# Editing a minibinder against ribosomal protein bS20

The target is small ribosomal subunit protein bS20 from Aerococcaceae.

Target sequence: MANNPSAIKRIRQTATKTDRNRAHVSAMRTAVKKFRSAVESGEGDLQELYKLAAKELDSAATKGLIHKNKAARDKSRLAKLVK

Starting binder: SLEELEKAVIKVFKEVKAAASDLVDLIDAKVGGDPEKDELLDDLDEAFYEFVLEGEIEKIEKAIEIAKKLIGGGEEKLQKLIKLAEKYKKLLSQ

This is the structural model for those sequences.
């Protein structure tokens, strides 16, 4: 049977929808990083950046990319930094 | 056939993901809120997320090792995940 690494990789990528999902996770990570950087620097609109990060965490959880409990835990941790 | 292999990989990947999600639920219920476990919980979440993104057997094997540290090796949901991960590994090695 001619099973090669390219065929296996393509099958795996189909199962995980890799390219689209990586873009969504990258957006989530960027939003969280921007919020954390703003908290650390003391610059920027923390309430707006928190809302954006929370939105991306919830979106990723709805898409099944991260676990819902991770999204809830991360939002709680970020919210403490605003208040 | 390659088509049959593709269908089997997709099915078993979904089964591994579901079993891993169920296990994460159990672990959160048992150890969530314990600050001594926060770092391991974060590591588990990351390994699960990496498996979801890439579908690589090494990522779910990492998640299994972390879960053993959090709840021990005897939990039924952990054993179910281990069996499904082995099935997935066999499919990917064909």
């Amino acid at each position: 049977m001619a099973n090669n690494p390219s065929a296996i990789k393509r099958i795996r990528q189909t199962a995980t929808k890799t390219d689209r999902n990586r873009a969504h996770v990258s957006a989530m990570r960027t939003a969280v990083k921007k919020f954390r950087s703003a908290v650390e620097s003391g610059e920027g609109d923390l309430q707006e950046l928190y809302k954006l990060a929370a939105k991306e965490l919830d979106s990723a959880a709805t898409k099944g990319l991260i676990h819902k409990n991770k999204a809830a835990r991360d939002k709680s941790r970020l919210a403490k930094l605003v208040k | 056939s390659l088509e049959e292999l593709e269908k089997a990989v997709i099915k078993v990947f979904k089964e591994v993901k579901a079993a891993a999600s169920d296990l994460v639920d159990l672990i959160d219920a048992k150890v969530g809120g314990d600050p001594e476990k926060d770092e391991l919980l974060d590591d588990l979440d990351e390994a699960f997320y990496e498996f979801v993104l890439e579908g690589e057997i090494e990522k779910i094997e990492k998640a299994i090792e972390i879960a053993k540290k959090l709840i021990g090796g005897g939990e039924e949901k952990l054993q179910k995940l281990i069996k499904l991960a082995e099935k997935y590994k066999k499919l990917l090695s064909q």

Nothing here was measured at the bench: the structures and all effects on binding are computed predictions.

## 1. Y49F/E56K

Binder Y49, in helix 2, hydrogen-bonds to target R29 and rests against both R29 and I66. E56, in the following loop, forms a salt bridge with target R12.

The variant scores level with its parent, the best design so far, and is set aside. F49 leaves R29 for target V25, L65 and I66, while K56 touches R12 without the bridge. Added hydrophobic contact may offset the lost polar bonds.

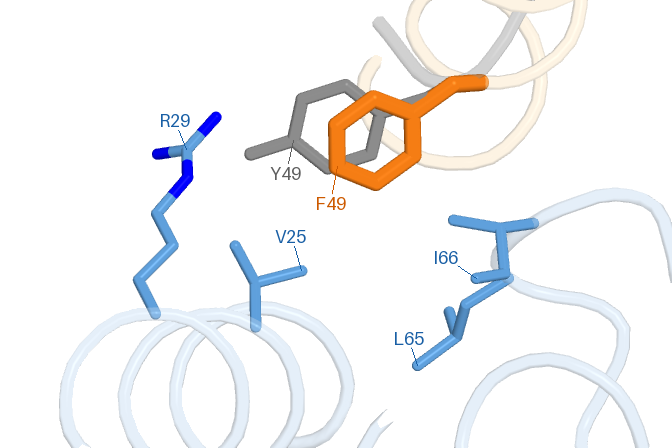
Y49F beside target V25, R29, L65 and I66, with the old side chain gray, the new one orange and target residues blue. Dashes in these pictures mark polar contacts in a single prediction; a bond that most other predictions lack is treated as absent in the text.

## 2. Y49M

This edit replaces the same tyrosine, which contacts target R29 and I66, with flexible methionine.

The predicted gain is large, and the variant becomes the parent. M49 settles against target V25 and I66, and binder E46 gains a salt bridge with R29. A slimmer side chain probably suits this hydrophobic patch while letting the arginine reach an acidic partner, a pairing that did not appear with phenylalanine.

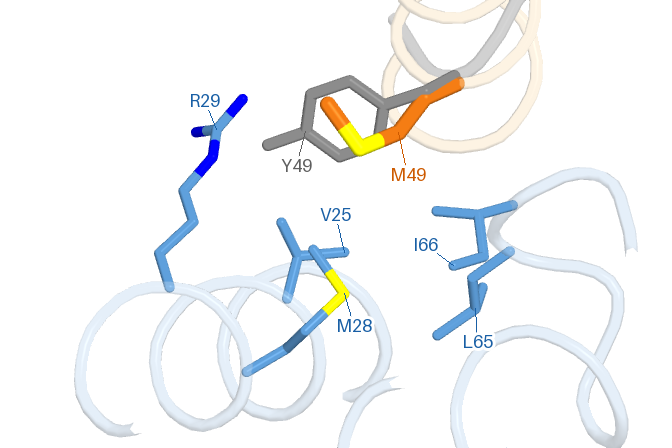
Y49M among target V25, M28, R29, L65 and I66.

## 3. I10T/D28N

In binder helix 1, I10 leans on target A15. D28 lies against target N69, hydrogen-bonds to it and forms a salt bridge with R73.

The pair outperforms the parent in silico and is carried forward. T10 only grazes A15, neutral N28 hydrogen-bonds to both N69 and R73, and binder L2 loses target A7. Position 28 apparently can manage without a charge, but the contacts do not explain the gain or show which edit supplies it.

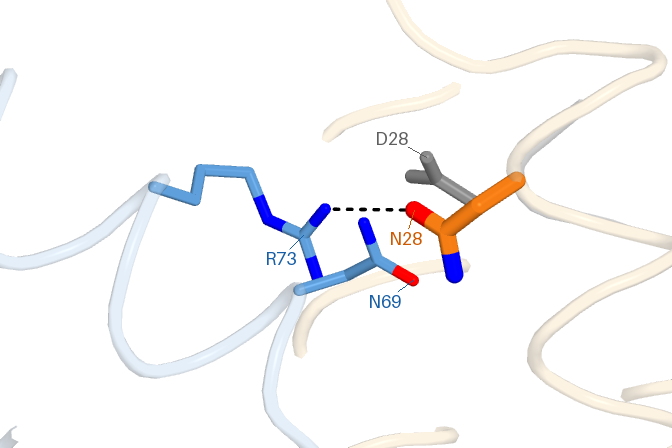
D28N with target N69 and R73.

## 4. F48Y

Binder F48, in helix 2, sits against target I66 and H67. Tyrosine adds a hydroxyl to its ring.

The calculation has no preference, so F48 stays. Y48 touches the same residues, suggesting that the ring does the work and the hydroxyl adds little.

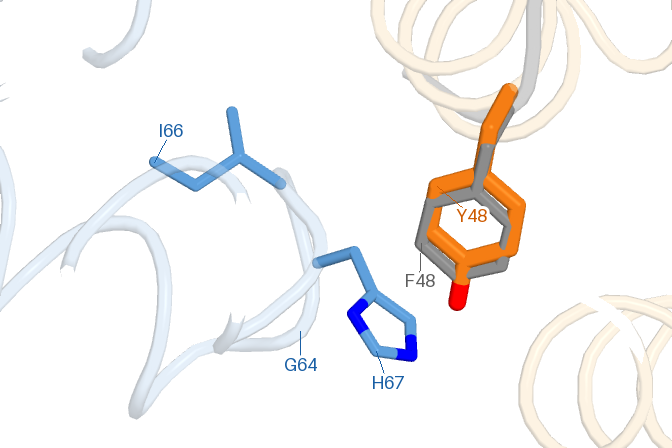
F48Y near target G64, I66 and H67.

## 5. D38E

This edit lengthens binder D38, a helix 2 residue salt-bridged to target R77.

The modelled interaction is about as strong as before, and the parent stands. E38 keeps the bridge and lies along R77, while binder D42 loses its bridge to target R73. A longer acid seems to rearrange these contacts without net benefit.

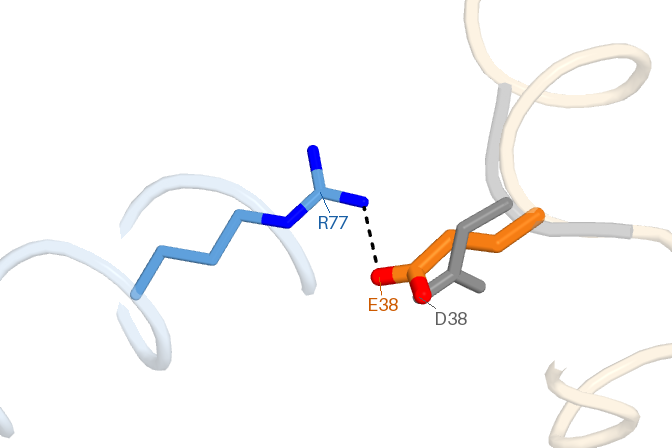
D38E with target R77.

## 6. D42T/E46V

Both edits remove acids from binder helix 2. D42 forms salt bridges with target R73 and R77, and E46 with R29.

This variant underperforms in silico and is dropped. T42 retains a hydrogen bond to R77, but V46 has no lasting target contact. Binder L53 also loses target R22, while L92 gains I8. Lost charge pairing with the arginines is the likely cost, though neither edit is tested alone.

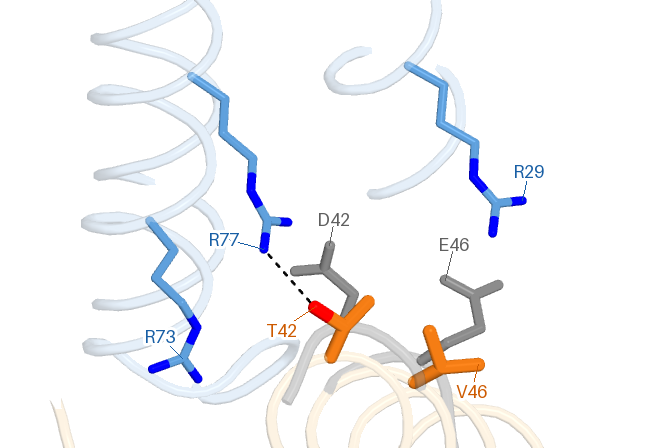
D42T/E46V facing target R29, R73 and R77.

## 7. E54D/E56D

Binder E54, at the end of helix 2, has a backbone hydrogen bond to target R12 and a salt bridge with R22. E56 lies against R12 and pairs with its charge.

Shortening both acids leaves the prediction essentially unchanged, and neither edit is kept. D54 preserves both interactions, whereas D56 hardly reaches R12. As with E56K, the bridge from position 56 looks dispensable.

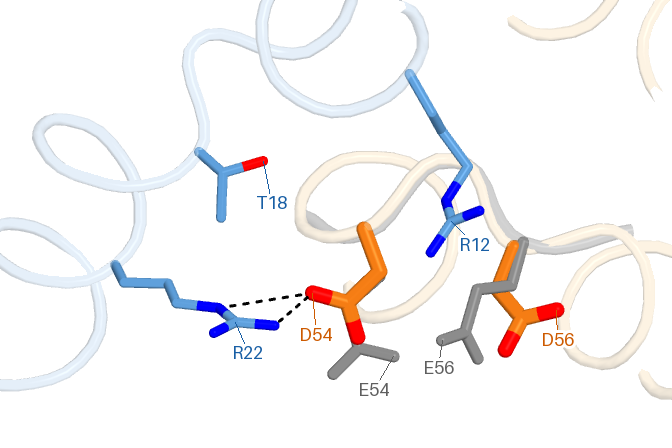
E54D/E56D near target R12, T18 and R22.

## 8. V24I/E54S

Binder V24, in helix 1, touches target H67. E54 engages target R12 through its backbone and R22 through its charge.

The calculation favors this variant, which becomes the parent. I24 remains against H67, and S54 keeps the backbone bond, but the bridges from position 54 to R22 and from binder E56 to R12 disappear. Isoleucine might fit H67 more snugly, yet the contacts give no clear explanation, and credit belongs to the pair.

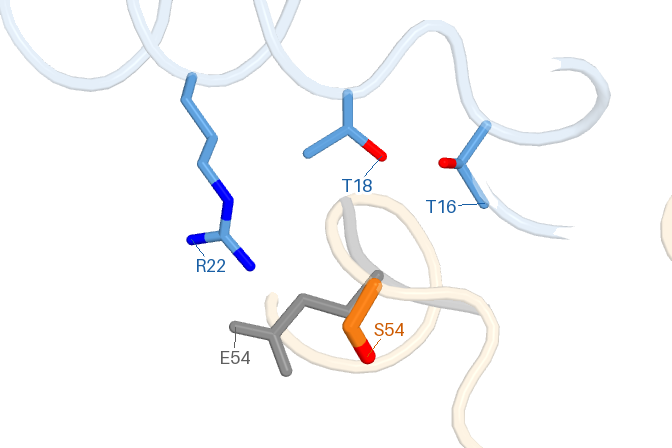
E54S near target T16, T18 and R22.

## 9. D43E

Binder D43 lies in helix 2 and has no stable contact with the target.

The variant scores about the same as the parent and is not adopted. E43 makes no lasting contact either, although distant binder L2 picks up target A7. Swapping acids away from the interface presumably matters little.

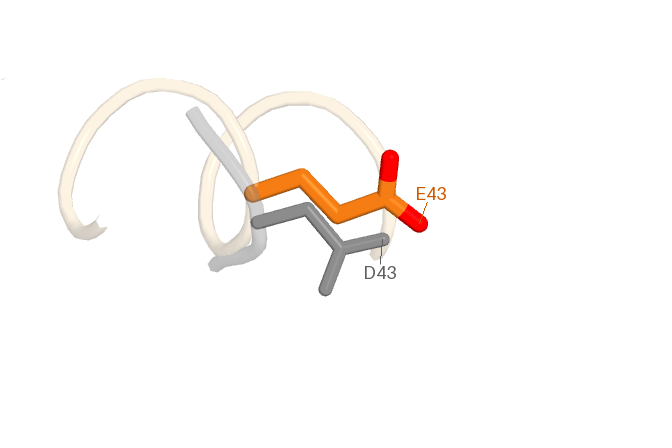
D43E, with no target residue close enough to draw.

## 10. L2T/L53P

Binder L2, at the start of helix 1, brushes target A7 and I11. L53, late in helix 2, nestles against target N21, R22 and V25, with a backbone hydrogen bond to T18.

A large predicted loss rules the pair out. T2 touches I11, while P53 keeps N21 and R22, bonds through its backbone to T16 and T18, and loses V25. Binder M49 and L92 gain target K70 and I8, respectively. Proline is the likelier culprit, since it lacks leucine's reach and strains helices, but its effect is not isolated.

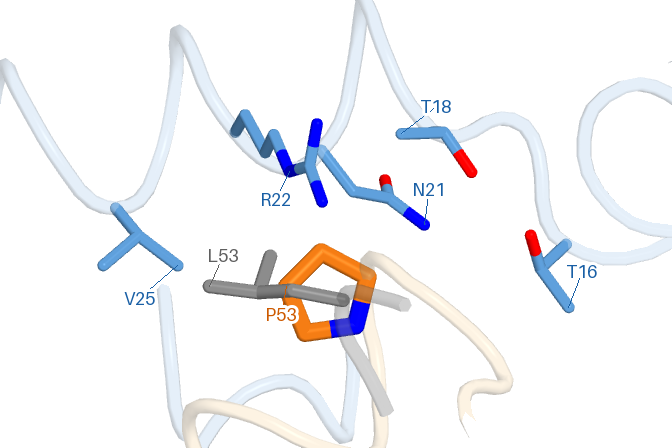
L53P among target T16, T18, N21, R22 and V25.

## 11. D45Q/F48Y

Binder D45, in helix 2, lies against target K70 and forms a salt bridge with R73. F48 contacts target I66 and H67.

Neither gain nor loss is predicted, and the parent is retained. Q45 touches H67 and K70, and Y48 keeps only H67. Target R73 loses its bonds to binder positions 45 and 28 but gains D38 and L41 as partners, which may compensate.

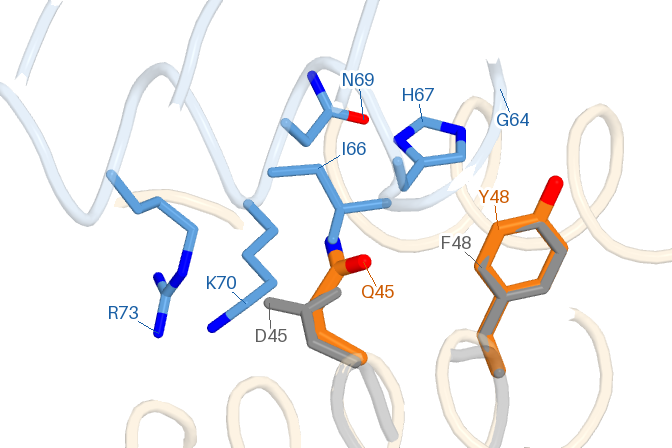
D45Q/F48Y near target G64, I66, H67, N69, K70 and R73.

## 12. F51R/L53F

Binder F51, in helix 2, has no persistent target contact. L53 fits against target N21, R22 and V25 and bonds through its backbone to T18.

The modelled interaction gets much weaker, and the variant is discarded. R51 finds no target partner, and F53 only skims T16, T18 and N21. Binder K17 loses target G64, S21 loses its backbone bond to H67, and D42 comes near the like-charged target D74. An ill-fitting ring may displace the binder, though R51 could also disturb its fold.

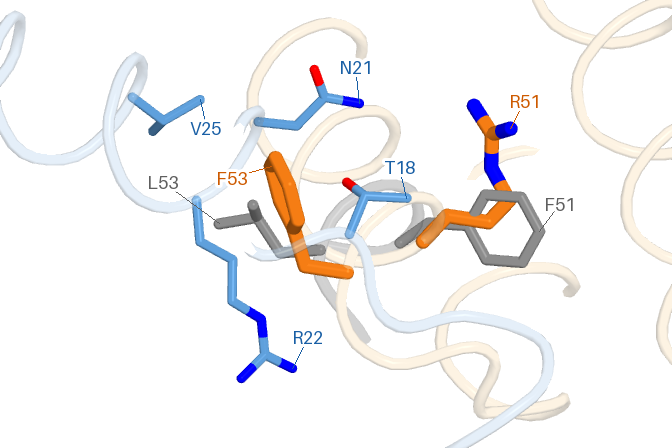
L53F and F51R near target T18, N21, R22 and V25.

## 13. E46Q/M49W

Binder E46 forms a salt bridge with target R29, and nearby M49 contacts target V25 and I66.

The variant scores far below the parent and goes no further. Q46 has no lasting contact, and binder L53 loses target R22. W49 spreads across target V25, M28, R29, I66 and K70, so touching more residues does not ensure a better prediction. Crowding by tryptophan, the lost bridge, or both could be responsible.

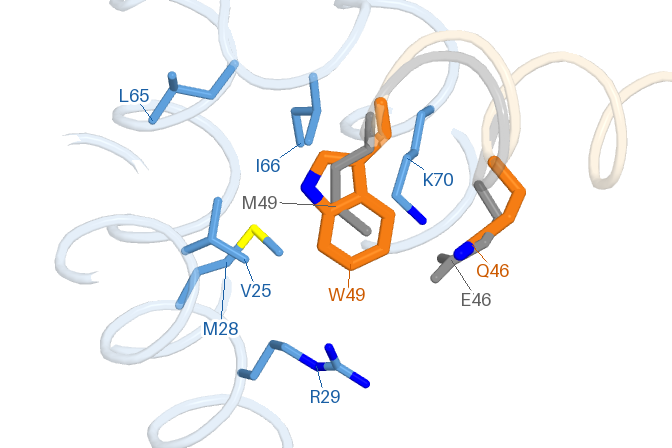
M49W and E46Q near target V25, M28, R29, L65, I66 and K70.

## 14. K68I

The binder's K68, in helix 3, makes no sustained contact with the target.

The calculation is indifferent, and lysine stays. I68 is also out of contact, which probably explains the result, although binder L92 now touches target I8.

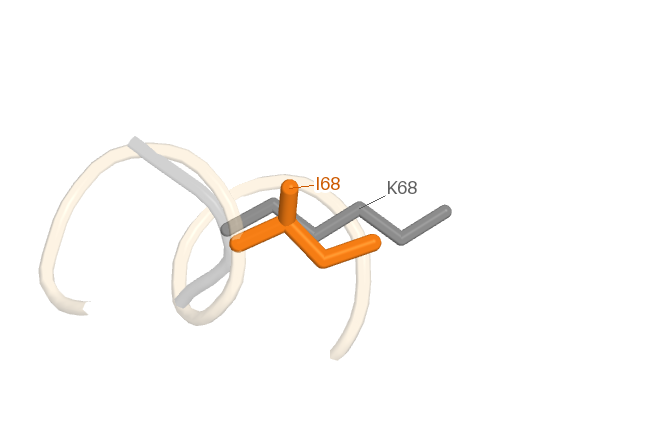
K68I, with no target residue near enough to show.

## 15. S21A/Y88K

Binder S21, in helix 1, hydrogen-bonds to target H67 through both backbone and side chain. Y88, in helix 4, grazes target R12.

Predicted binding holds steady, and the parent is unchanged. A21 keeps the backbone bond, K88 has no stable contact, and binder S54 loses its backbone bond to R12. The serine hydroxyl at position 21 appears nonessential.

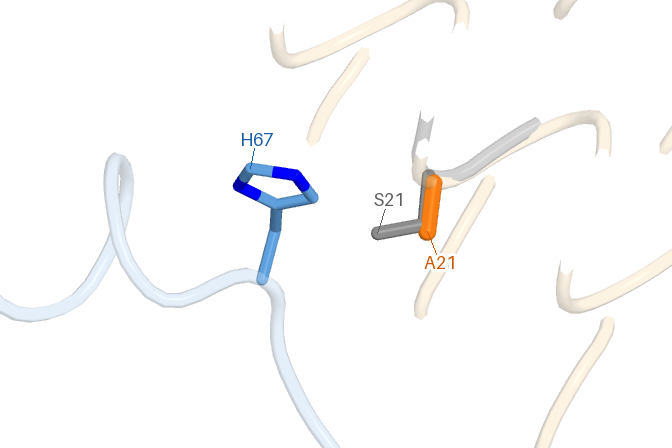
S21A beside target H67.

## 16. D38M

Here methionine replaces binder D38, the salt-bridge partner of target R77.

In silico the variant matches the parent, and it is not taken forward. M38 rests against target R73 instead. Binder E56 gains contact with target R12, while M49 loses V25. Position 38 seems not to need a charge, perhaps because binder D42 also serves R77.

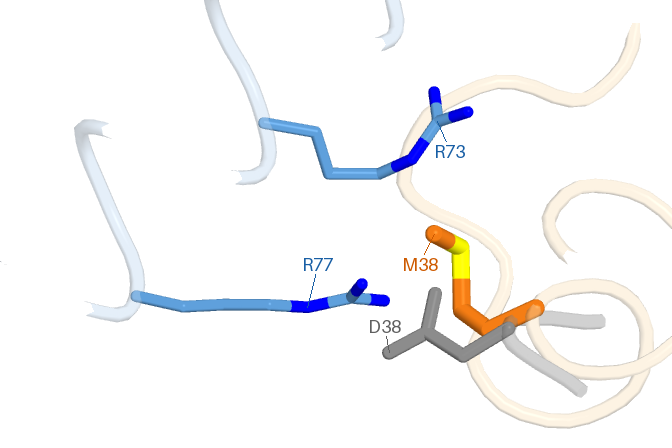
D38M with target R73 and R77.

## 17. L2E

Binder L2, which only lightly contacts target A7 and I11, becomes an acid.

No real change is predicted, so leucine remains. E2 brushes the same residues, and binder M49 loses target V25. Such tolerance strengthens the suspicion that proline caused the predicted loss in L2T/L53P.

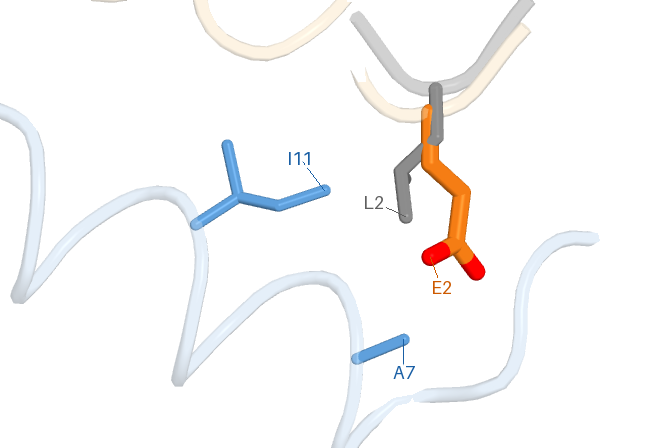
L2E near target A7 and I11.

## 18. E6N/Q94K

Binder E6, in helix 1, leans against target I11. Q94, at the binder's C terminus, just reaches target M1, A2 and N3.

Variant and parent score alike, and the parent stays. N6 maintains the I11 contact, while K94 has no steady partner. Neither the charge at position 6 nor the terminal contact seems important.

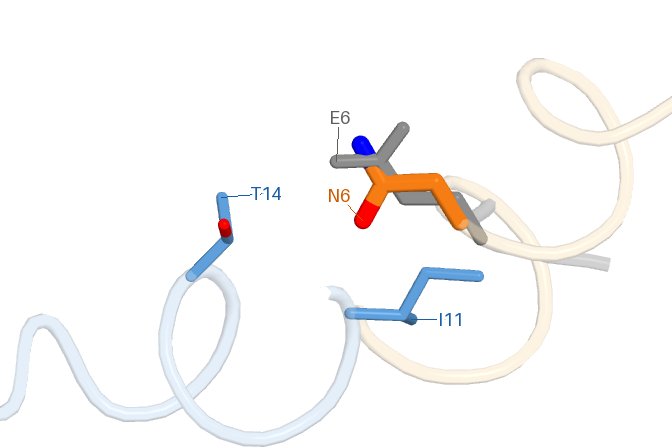
E6N near target I11 and T14.

## 19. D38S/D45F

Binder D38 forms a salt bridge with target R77. D45 forms one with R73 and also touches K70.

The modelled interaction gets neither stronger nor weaker, and the edits are not kept. S38 hydrogen-bonds to both arginines, and F45 lies across target H67, N69, K70 and R73. R73 also gains binder G32 and L41 while losing its bond to N28. These new contacts plausibly make up for the salt bridges.

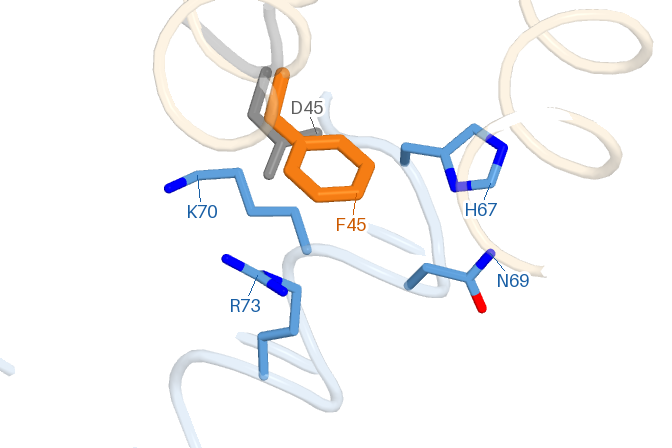
D45F among target H67, N69, K70 and R73.

## The final design

The best design is variant 8, carrying I10T/V24I/D28N/Y49M/E54S. It scores far above the starting binder, and its interface is predicted with confidence.

Final binder: SLEELEKAVTKVFKEVKAAASDLIDLINAKVGGDPEKDELLDDLDEAFMEFVLSGEIEKIEKAIEIAKKLIGGGEEKLQKLIKLAEKYKKLLSQ

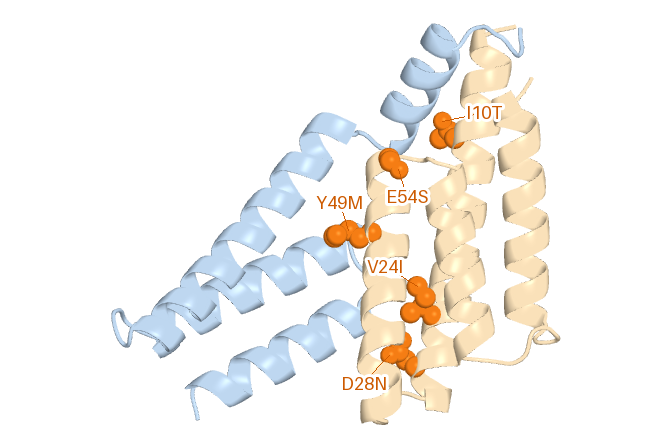
The final complex, with the target pale blue, the binder pale orange and side chains that differ from the start as orange spheres.

## What this target wants from a binder

The predictions favor flexible, medium-sized hydrophobic side chains around target V25 and I66. Methionine at binder position 49 gives the only gain traced to a single edit. Leucine at 53 covers target N21, R22 and V25, supported by binder V52 against L65 and an aromatic ring at 48 against I66 and H67.

Along binder helix 1, the favored design places L5, E6 and V9 against target I11, and F13 against A15 and T16. K17 bonds to the backbone of target G64, while S21, I24 and D25 surround H67 and neutral N28 meets N69 and R73. Several of these positions were never edited, so their roles rest on the modelled structure alone.

The calculation favors keeping acids at binder 42, facing target R73 and R77, and at 46, which pairs with R29 alongside E50. Charge appears optional at binder 38, 45, 54 and 56. The changes to avoid are proline or phenylalanine at 53, tryptophan at 49 and loss of the acid at 46, bearing in mind that each was disfavored only in combination with another edit.